The target is the ICEBs1 excisionase from Erysipelotrichaceae, or possibly one domain of it. The binder, an antibody Fv, sits on a largely helical site that mixes polar and hydrophobic surface and extends into the adjoining loops.

Target sequence: MEESIMLITVDEIMTLFGISRSSAYRIISDLNQSLKEKGYRTVQGKTSRKFFYENYYIHNTEVSHHVSV

Starting Fv: VH: QVQLQQSGPRLVRPSQTLSLTCAISGDSVSKLLLDWSWIRQSPSRGLEWLGRTYYSSKWLNDYAVSVKSRITVNPDTSRNQFTLQLNSVTPEDTALYYCARFSLRLSLAAFDYWGQGTLVTVSS VL: QSALTQPASVSGSPGQSITISCTGTSSDVGLYAEVSWYQQHPDKAPKVLLYDVSKRPSGVSSRFSGSKSGNTASLTISGLQAEDQADYHCSSIAKNFLLVFGGGTKLTVL

In silico complex, binder last:
């Protein structure tokens, strides 16, 4: 299975949300800590694409190509 | 319009717990890509970030090393507010305390809304 | 105990340019990538002046500019005016995503 299907990178999160590299790393770190508590292994600088969209899509995620005011 | 309104006692005795509340209007304490922080100011130390609470898959906290053993910052989603508790205070904790929102977005990556400030004096 | 060092005070005359420095006290090079500056007038809460080193929020005069070189960020105020007399604070994201402030700089306009 390709890594890009399973994992989301810092650069992708920066682009998607229009946030700094530091802020994107913090999001990854926060999600990976939750995943470790659930028994999953994690990779520094990347996180589960599924878990990312489950937690950020539901609340107020904006698509970078379709910005609402 | 986002507004942060602080409340809490202004005089606290040494060894007691300093407790402050920051009520939020025009926004939600659980909103993604935002942090809710406490910052204090004194003539000798300037501005000092103390800690924050924020939501990212769960409620999380970060605290400054200097106060980590004594501080708690909690959200209260039902009242749309967040609180500061600082245990075992000494006169060195006398300061003007602010709550503030931090936005992670590059269009405004800063402390963009501040409460009015609460001067807390720690003395006998 | 600031992680960021600022001069305690600076002064200038109307029309001049002044620069306020903000220097990291640790060797962590990534510490200062997201630098912000705040202006604080007496008895008021700080107000964001610059973020992400050099970006200005809507409503902030272009007389305020920012830069960063190595471990030092700078705020430059050109065309100094009496209302610029205030305290100025820098802030950055530090190790483990913690936030830090500088000690603050009092600007006097003479």

Residues are numbered sequentially along each chain, without an antibody numbering scheme. Binder residues are marked VH or VL, and unmarked residues belong to the target. All structures and outcomes here are computed predictions, with no experiment to confirm them.

In the starting model, target R26 forms a salt bridge with VH D35 and lies against VH Y54, VH L104 and VL F97. Target D30 is surrounded by VH Y54, VH S56 and VH L60 of CDR-H2, while E37 pairs with VH K58. Each variant is made from the baseline, the best design so far, and compared with it.

The first variant combines VH S57V with VL I93L, and predicted binding is improved. The CDR-H2 serine forms a hydrogen bond to S34 and rests against F51 and N55. Valine gives up that bond but still contacts these residues and adds L31, which suggests that this partly hydrophobic patch suits a small nonpolar group. Elsewhere, VH L32 loses its packing against N60, as does VH R52 against R26. VL 93 in CDR-L3 only grazes S22 with either side chain, although its share of the gain cannot be separated. Both mutations enter the baseline.

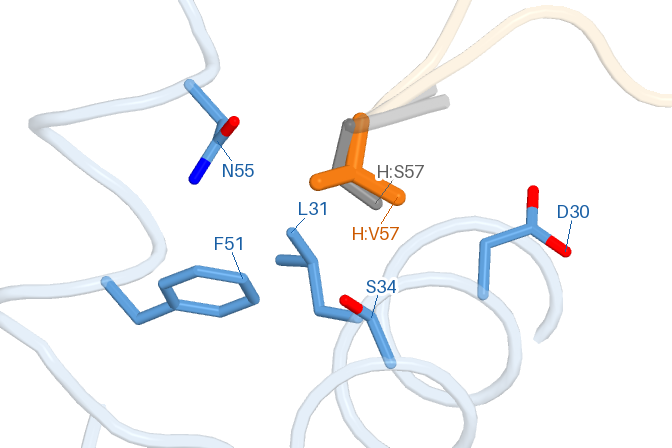
VH S57V is shown with the old side chain in gray, the new one in orange, and target D30, L31, S34, F51 and N55 in blue. The close-ups each come from a single predicted structure, whose polar contacts are dashed; the text counts only contacts that most of the models share.

With VH R105F and VL E34D, the Fv is predicted to bind better. In CDR-H3, arginine donates a hydrogen bond to the backbone of F17, whereas phenylalanine only brushes F17, G18 and I19. In CDR-L1, the shorter aspartate keeps glutamate's hydrogen bonds to S20 and S22 but packs less against them. These contacts do not explain the gain, and neither mutation can be credited alone. Both are carried forward.

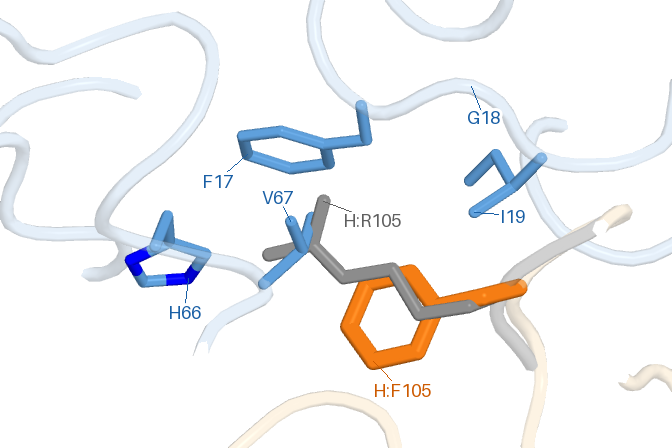
VH R105F is shown beside target F17, G18, I19, H66 and V67.

Pairing VH D35E with the reversion VH F105R gives a much poorer predicted binder. Glutamate in CDR-H1 retains the salt bridge to R26, while arginine makes glancing contact with G18, I19 and E62 without recovering its bond to F17. VH Y54 and VH L104 both lose their packing against R26, and VL D34 loses its bond to S20. The longer acid may disturb the arrangement around R26, though the reversion could also contribute. The baseline stands.

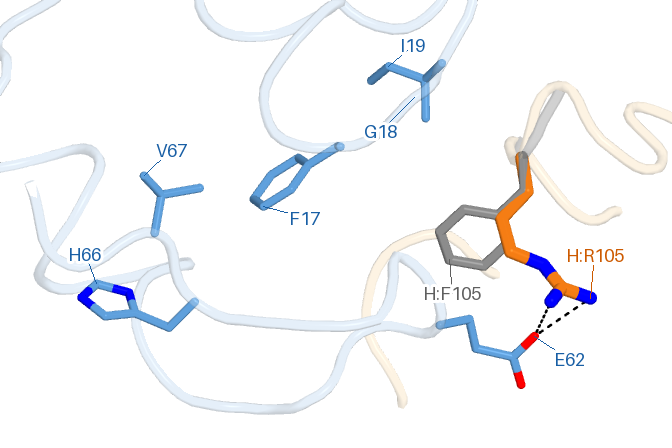
VH F105R appears with target F17, G18, I19, E62, H66 and V67.

Predicted binding is reduced by VH V57L together with VH L60K. Leucine at VH 57 keeps valine's contacts with L31, F51 and N55 but loses S34. Lysine at VH 60 still lies against D30 and adds a salt bridge to it. VH S56 also gains a hydrogen bond to D30, and VH F105 reaches H66. Added contacts thus need not help: a poorer fit of leucine, or the cost of stripping water from lysine, may outweigh them. Neither mutation is kept.

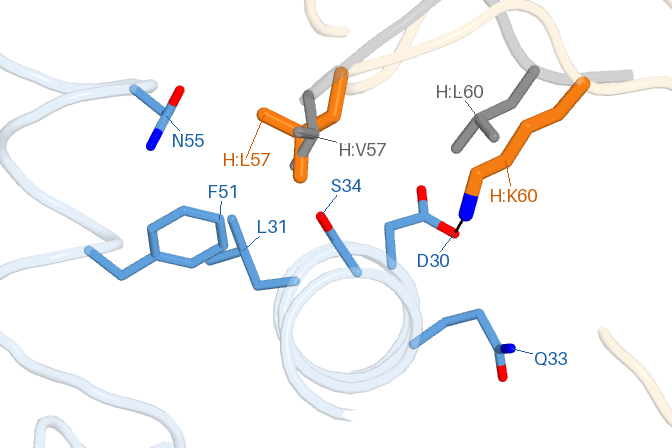
VH V57L and VH L60K are drawn with target D30, L31, Q33, S34, F51 and N55.

A variant carrying VH Y54D and VH V57M is predicted to bind far worse and is dropped. It cannot be placed reliably on the target, so only the baseline contacts guide interpretation. Tyrosine lies against R26 and D30 and hydrogen bonds to D30. Aspartate would remove the ring and put a negative charge near that acid, while methionine may be too long for the patch that valine occupies.

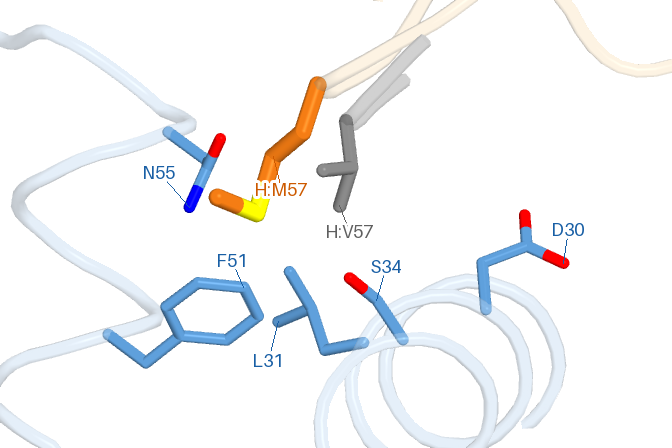
VH V57M, laid onto the baseline pose, is shown with target D30, L31, S34, F51 and N55.

Combining VH Y54G with VH F105V greatly reduces predicted binding, and no dependable complex emerges. Glycine has no side chain to replace tyrosine's contacts with R26 and D30, and valine shortens a residue that only skims F17, G18 and I19. The large loss with either replacement of VH Y54 suggests that the tyrosine matters, although each comes with another mutation. The baseline is retained.

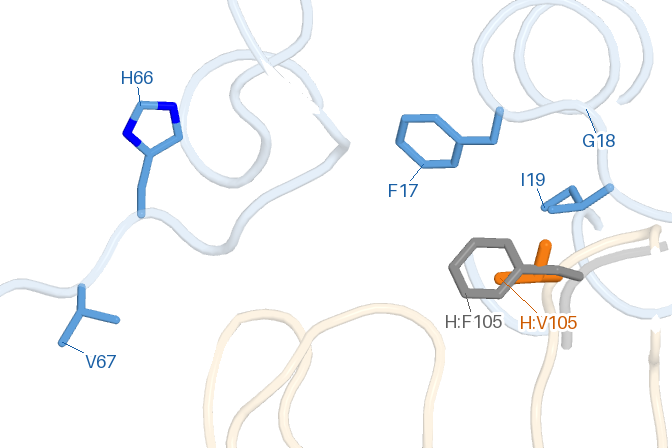
VH F105V is shown near target F17, G18, I19, H66 and V67.

The single mutation VL Y32R makes a poorer predicted binder and is not adopted. This CDR-L1 tyrosine lightly touches S22 and Y25, and arginine keeps only the slight contact with S22. An aromatic ring may suit this edge of the site better than a flexible charged group, but such faint contacts offer little explanation.

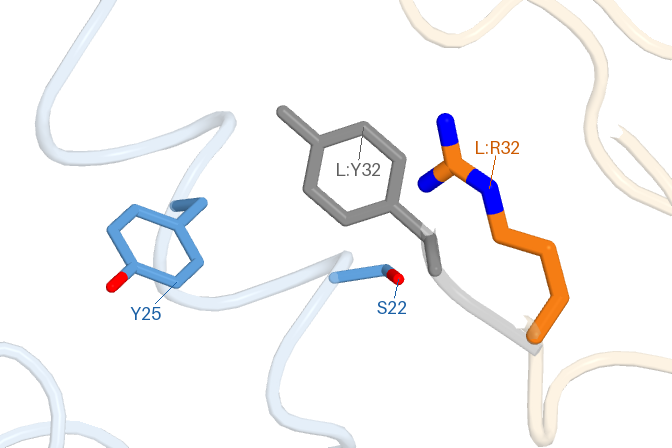
VL Y32R appears beside target S22 and Y25.

When VH K31R accompanies the reversion VH V57S, the Fv is predicted to bind worse. The CDR-H1 lysine has no persistent target contact, and arginine only just reaches E62 and H66. Serine regains its hydrogen bond to S34 but loses L31, and the Fv shifts on the target. This agrees with a preference for valine at VH 57, without isolating it. Both mutations are discarded.

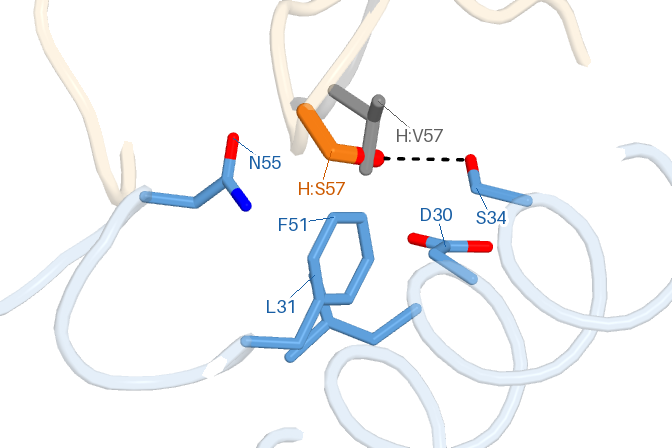
VH V57S is drawn among target D30, L31, S34, F51 and N55.

VL D34S on its own sharply reduces predicted binding. Aspartate hydrogen bonds to S20 and S22, whereas serine makes only marginal contact with S22. Serine is polar too, but it probably lacks the reach and the charged acceptor oxygens that suit a carboxylate to these target serines. Aspartate stays in the baseline.

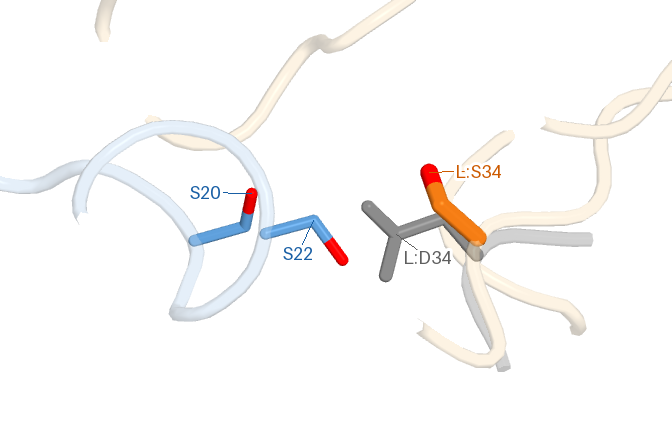
VL D34S is shown with target S20 and S22.

At the same position, VL D34P yields a far poorer predicted binder and is set aside. Proline remains loosely beside S20 and S22, but its side chain cannot form hydrogen bonds. It may also strain the backbone, though loss of the carboxylate's bonds is the simplest reading of both the serine and proline results.

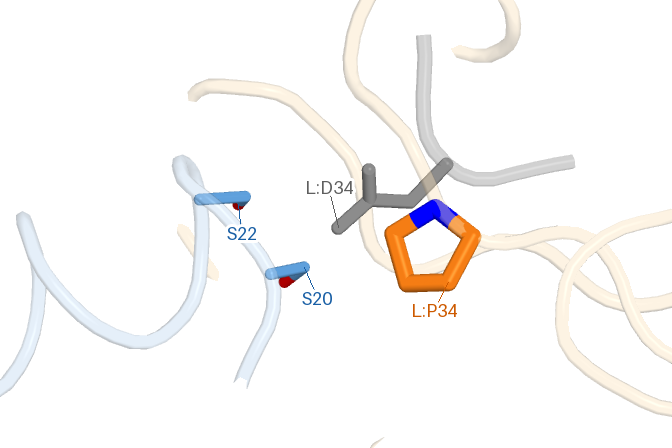
VL D34P is shown with target S20 and S22.

With VH F102L, predicted binding is improved. Neither side chain at this CDR-H3 position makes lasting contact with the target, but the Fv settles differently. VH L32 and VH L33 gain packing against I58, and VH L104 against I27, while VL D34 loses its bond to S20 and keeps the one to S22. The effect appears indirect: the smaller residue may let other leucines fit more closely against hydrophobic target surface. This variant becomes the baseline.

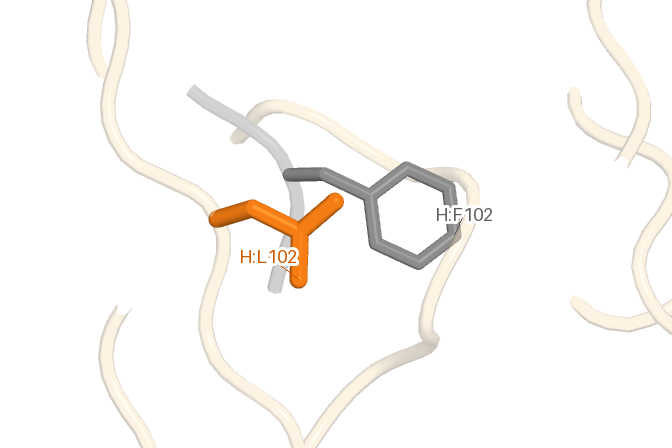
VH F102L is shown with no target residue near enough to be drawn.

The VH S56K variant is predicted to bind much worse and is rejected. Serine fits against D30 and hydrogen bonds to target Y56. Lysine might seem a natural partner for D30, yet the variant has no reliable binding geometry. A likely reason is that the position has room only for a small side chain.

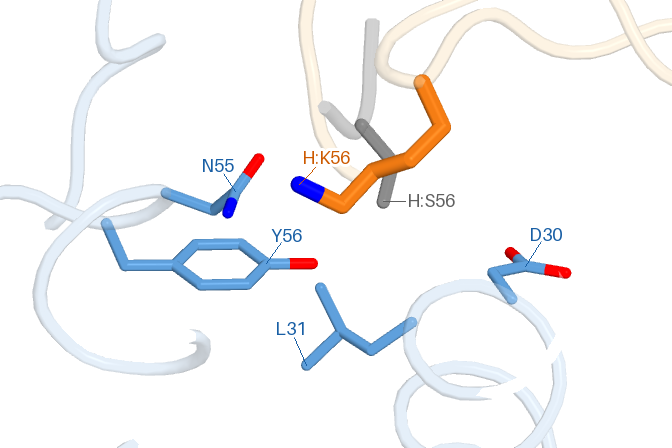
VH S56K appears with target D30, L31, N55 and Y56.

Predicted binding is also greatly reduced by VH S56D with VH L60I, so neither is carried forward. Both original residues contact D30, and the new contacts are unknown because the Fv's placement is uncertain. Aspartate could repel D30. Since either charge at VH 56 accompanies a large loss, however, crowding or loss of the serine's hydrogen bond is the more general inference.

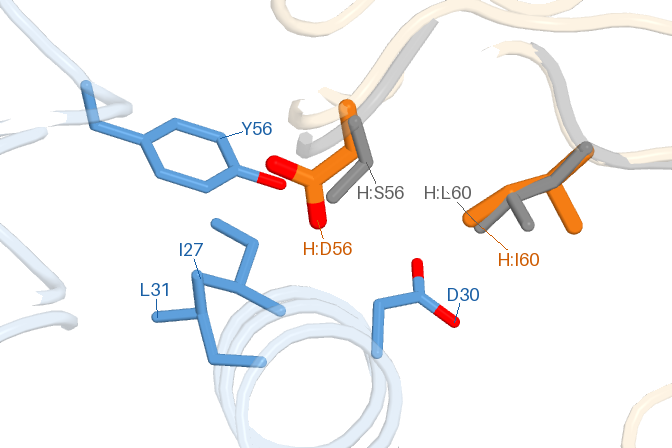
VH S56D and VH L60I, laid onto the baseline pose, are shown with target I27, D30, L31 and Y56.

VH L60Y and VL D34Y together produce a much poorer predicted binder, with no trustworthy model of the complex. Bulky rings replace the leucine against D30 and the aspartate bonded to S22. The single mutations at VL 34 suggest that losing the carboxylate could be enough, though tyrosine at VH 60 may add to the cost. The baseline remains as it is.

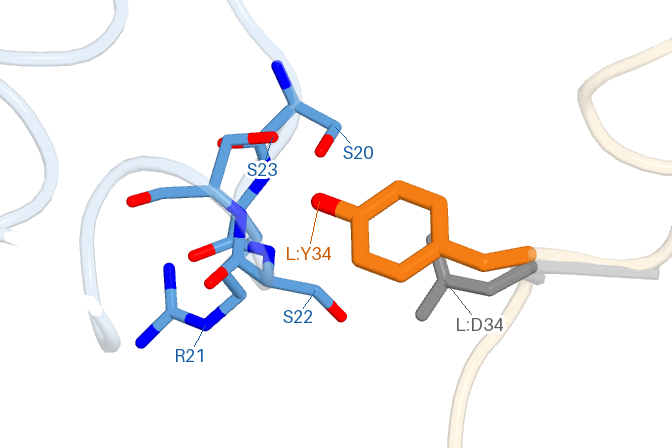
VL D34Y, laid onto the baseline pose, is drawn with target S20, R21, S22 and S23.

With VH L60I and VL D52K, predicted binding is essentially unchanged. Isoleucine rests against D30 as leucine does, VL 52 in CDR-L2 only grazes S20 with either charge, and VH L104 gains a backbone hydrogen bond to S23. Unless their effects cancel, both mutations are tolerated, which points to VH S56D as the main liability in the earlier pairing with VH L60I. The baseline is kept.

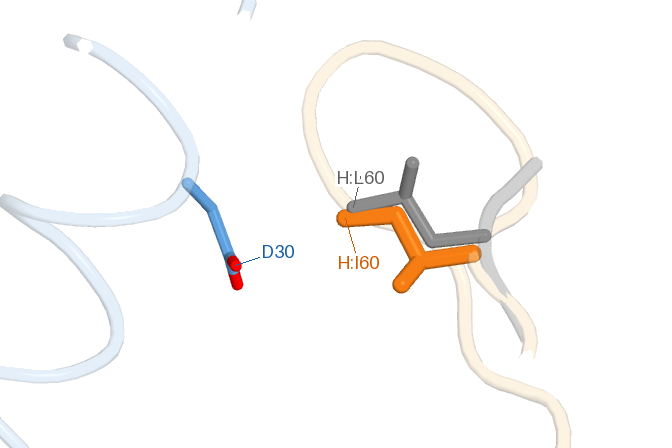
VH L60I is shown beside target D30.

The best design overall is the baseline established by VH F102L, which also carries VH S57V, VH R105F, VL E34D and VL I93L. It is predicted to bind far better than the starting Fv. In its confidently modelled interface, VH F105 lies against I19 and V63, and VH L108 against S22, S23 and R26.

Final Fv: VH: QVQLQQSGPRLVRPSQTLSLTCAISGDSVSKLLLDWSWIRQSPSRGLEWLGRTYYSVKWLNDYAVSVKSRITVNPDTSRNQFTLQLNSVTPEDTALYYCARLSLFLSLAAFDYWGQGTLVTVSS VL: QSALTQPASVSGSPGQSITISCTGTSSDVGLYADVSWYQQHPDKAPKVLLYDVSKRPSGVSSRFSGSKSGNTASLTISGLQAEDQADYHCSSLAKNFLLVFGGGTKLTVL

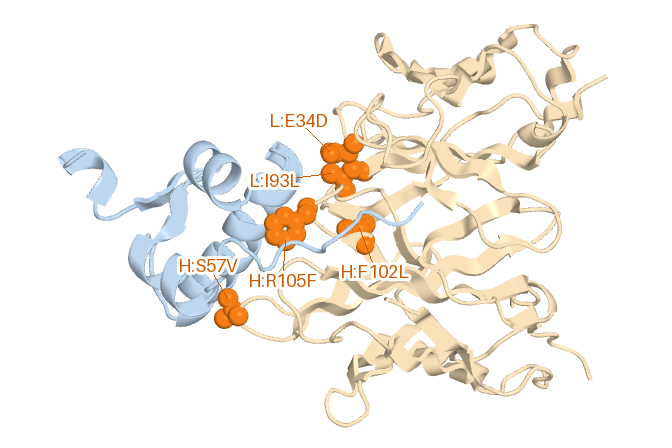
The whole final complex is shown with the target in pale blue, the binder in pale orange, and side chains that differ from the start as orange spheres.

For this target, the predictions favor a binder organized around R26 and D30. That means aspartate at VH 35 for the salt bridge to R26, tyrosine at VH 54 spanning R26 and D30, and a small hydrogen-bonding serine at VH 56, with the first two preferences resting on paired mutations. They also favor a carboxylate at VL 34 facing S22, a compact valine at VH 57 beside F51, and leucine or isoleucine at VH 60. Leucines at VH 32, VH 33 and VH 104 cover the hydrophobic surface around I27 and I58, apparently helped by leucine at VH 102, which itself makes no steady target contact.

The predictions disfavor removing the acid at VL 34, placing a charged residue at VH 56 and exchanging VL Y32 for arginine. With less certainty, they also argue against replacing VH Y54 or lengthening the side chains at VH 35 and VH 57.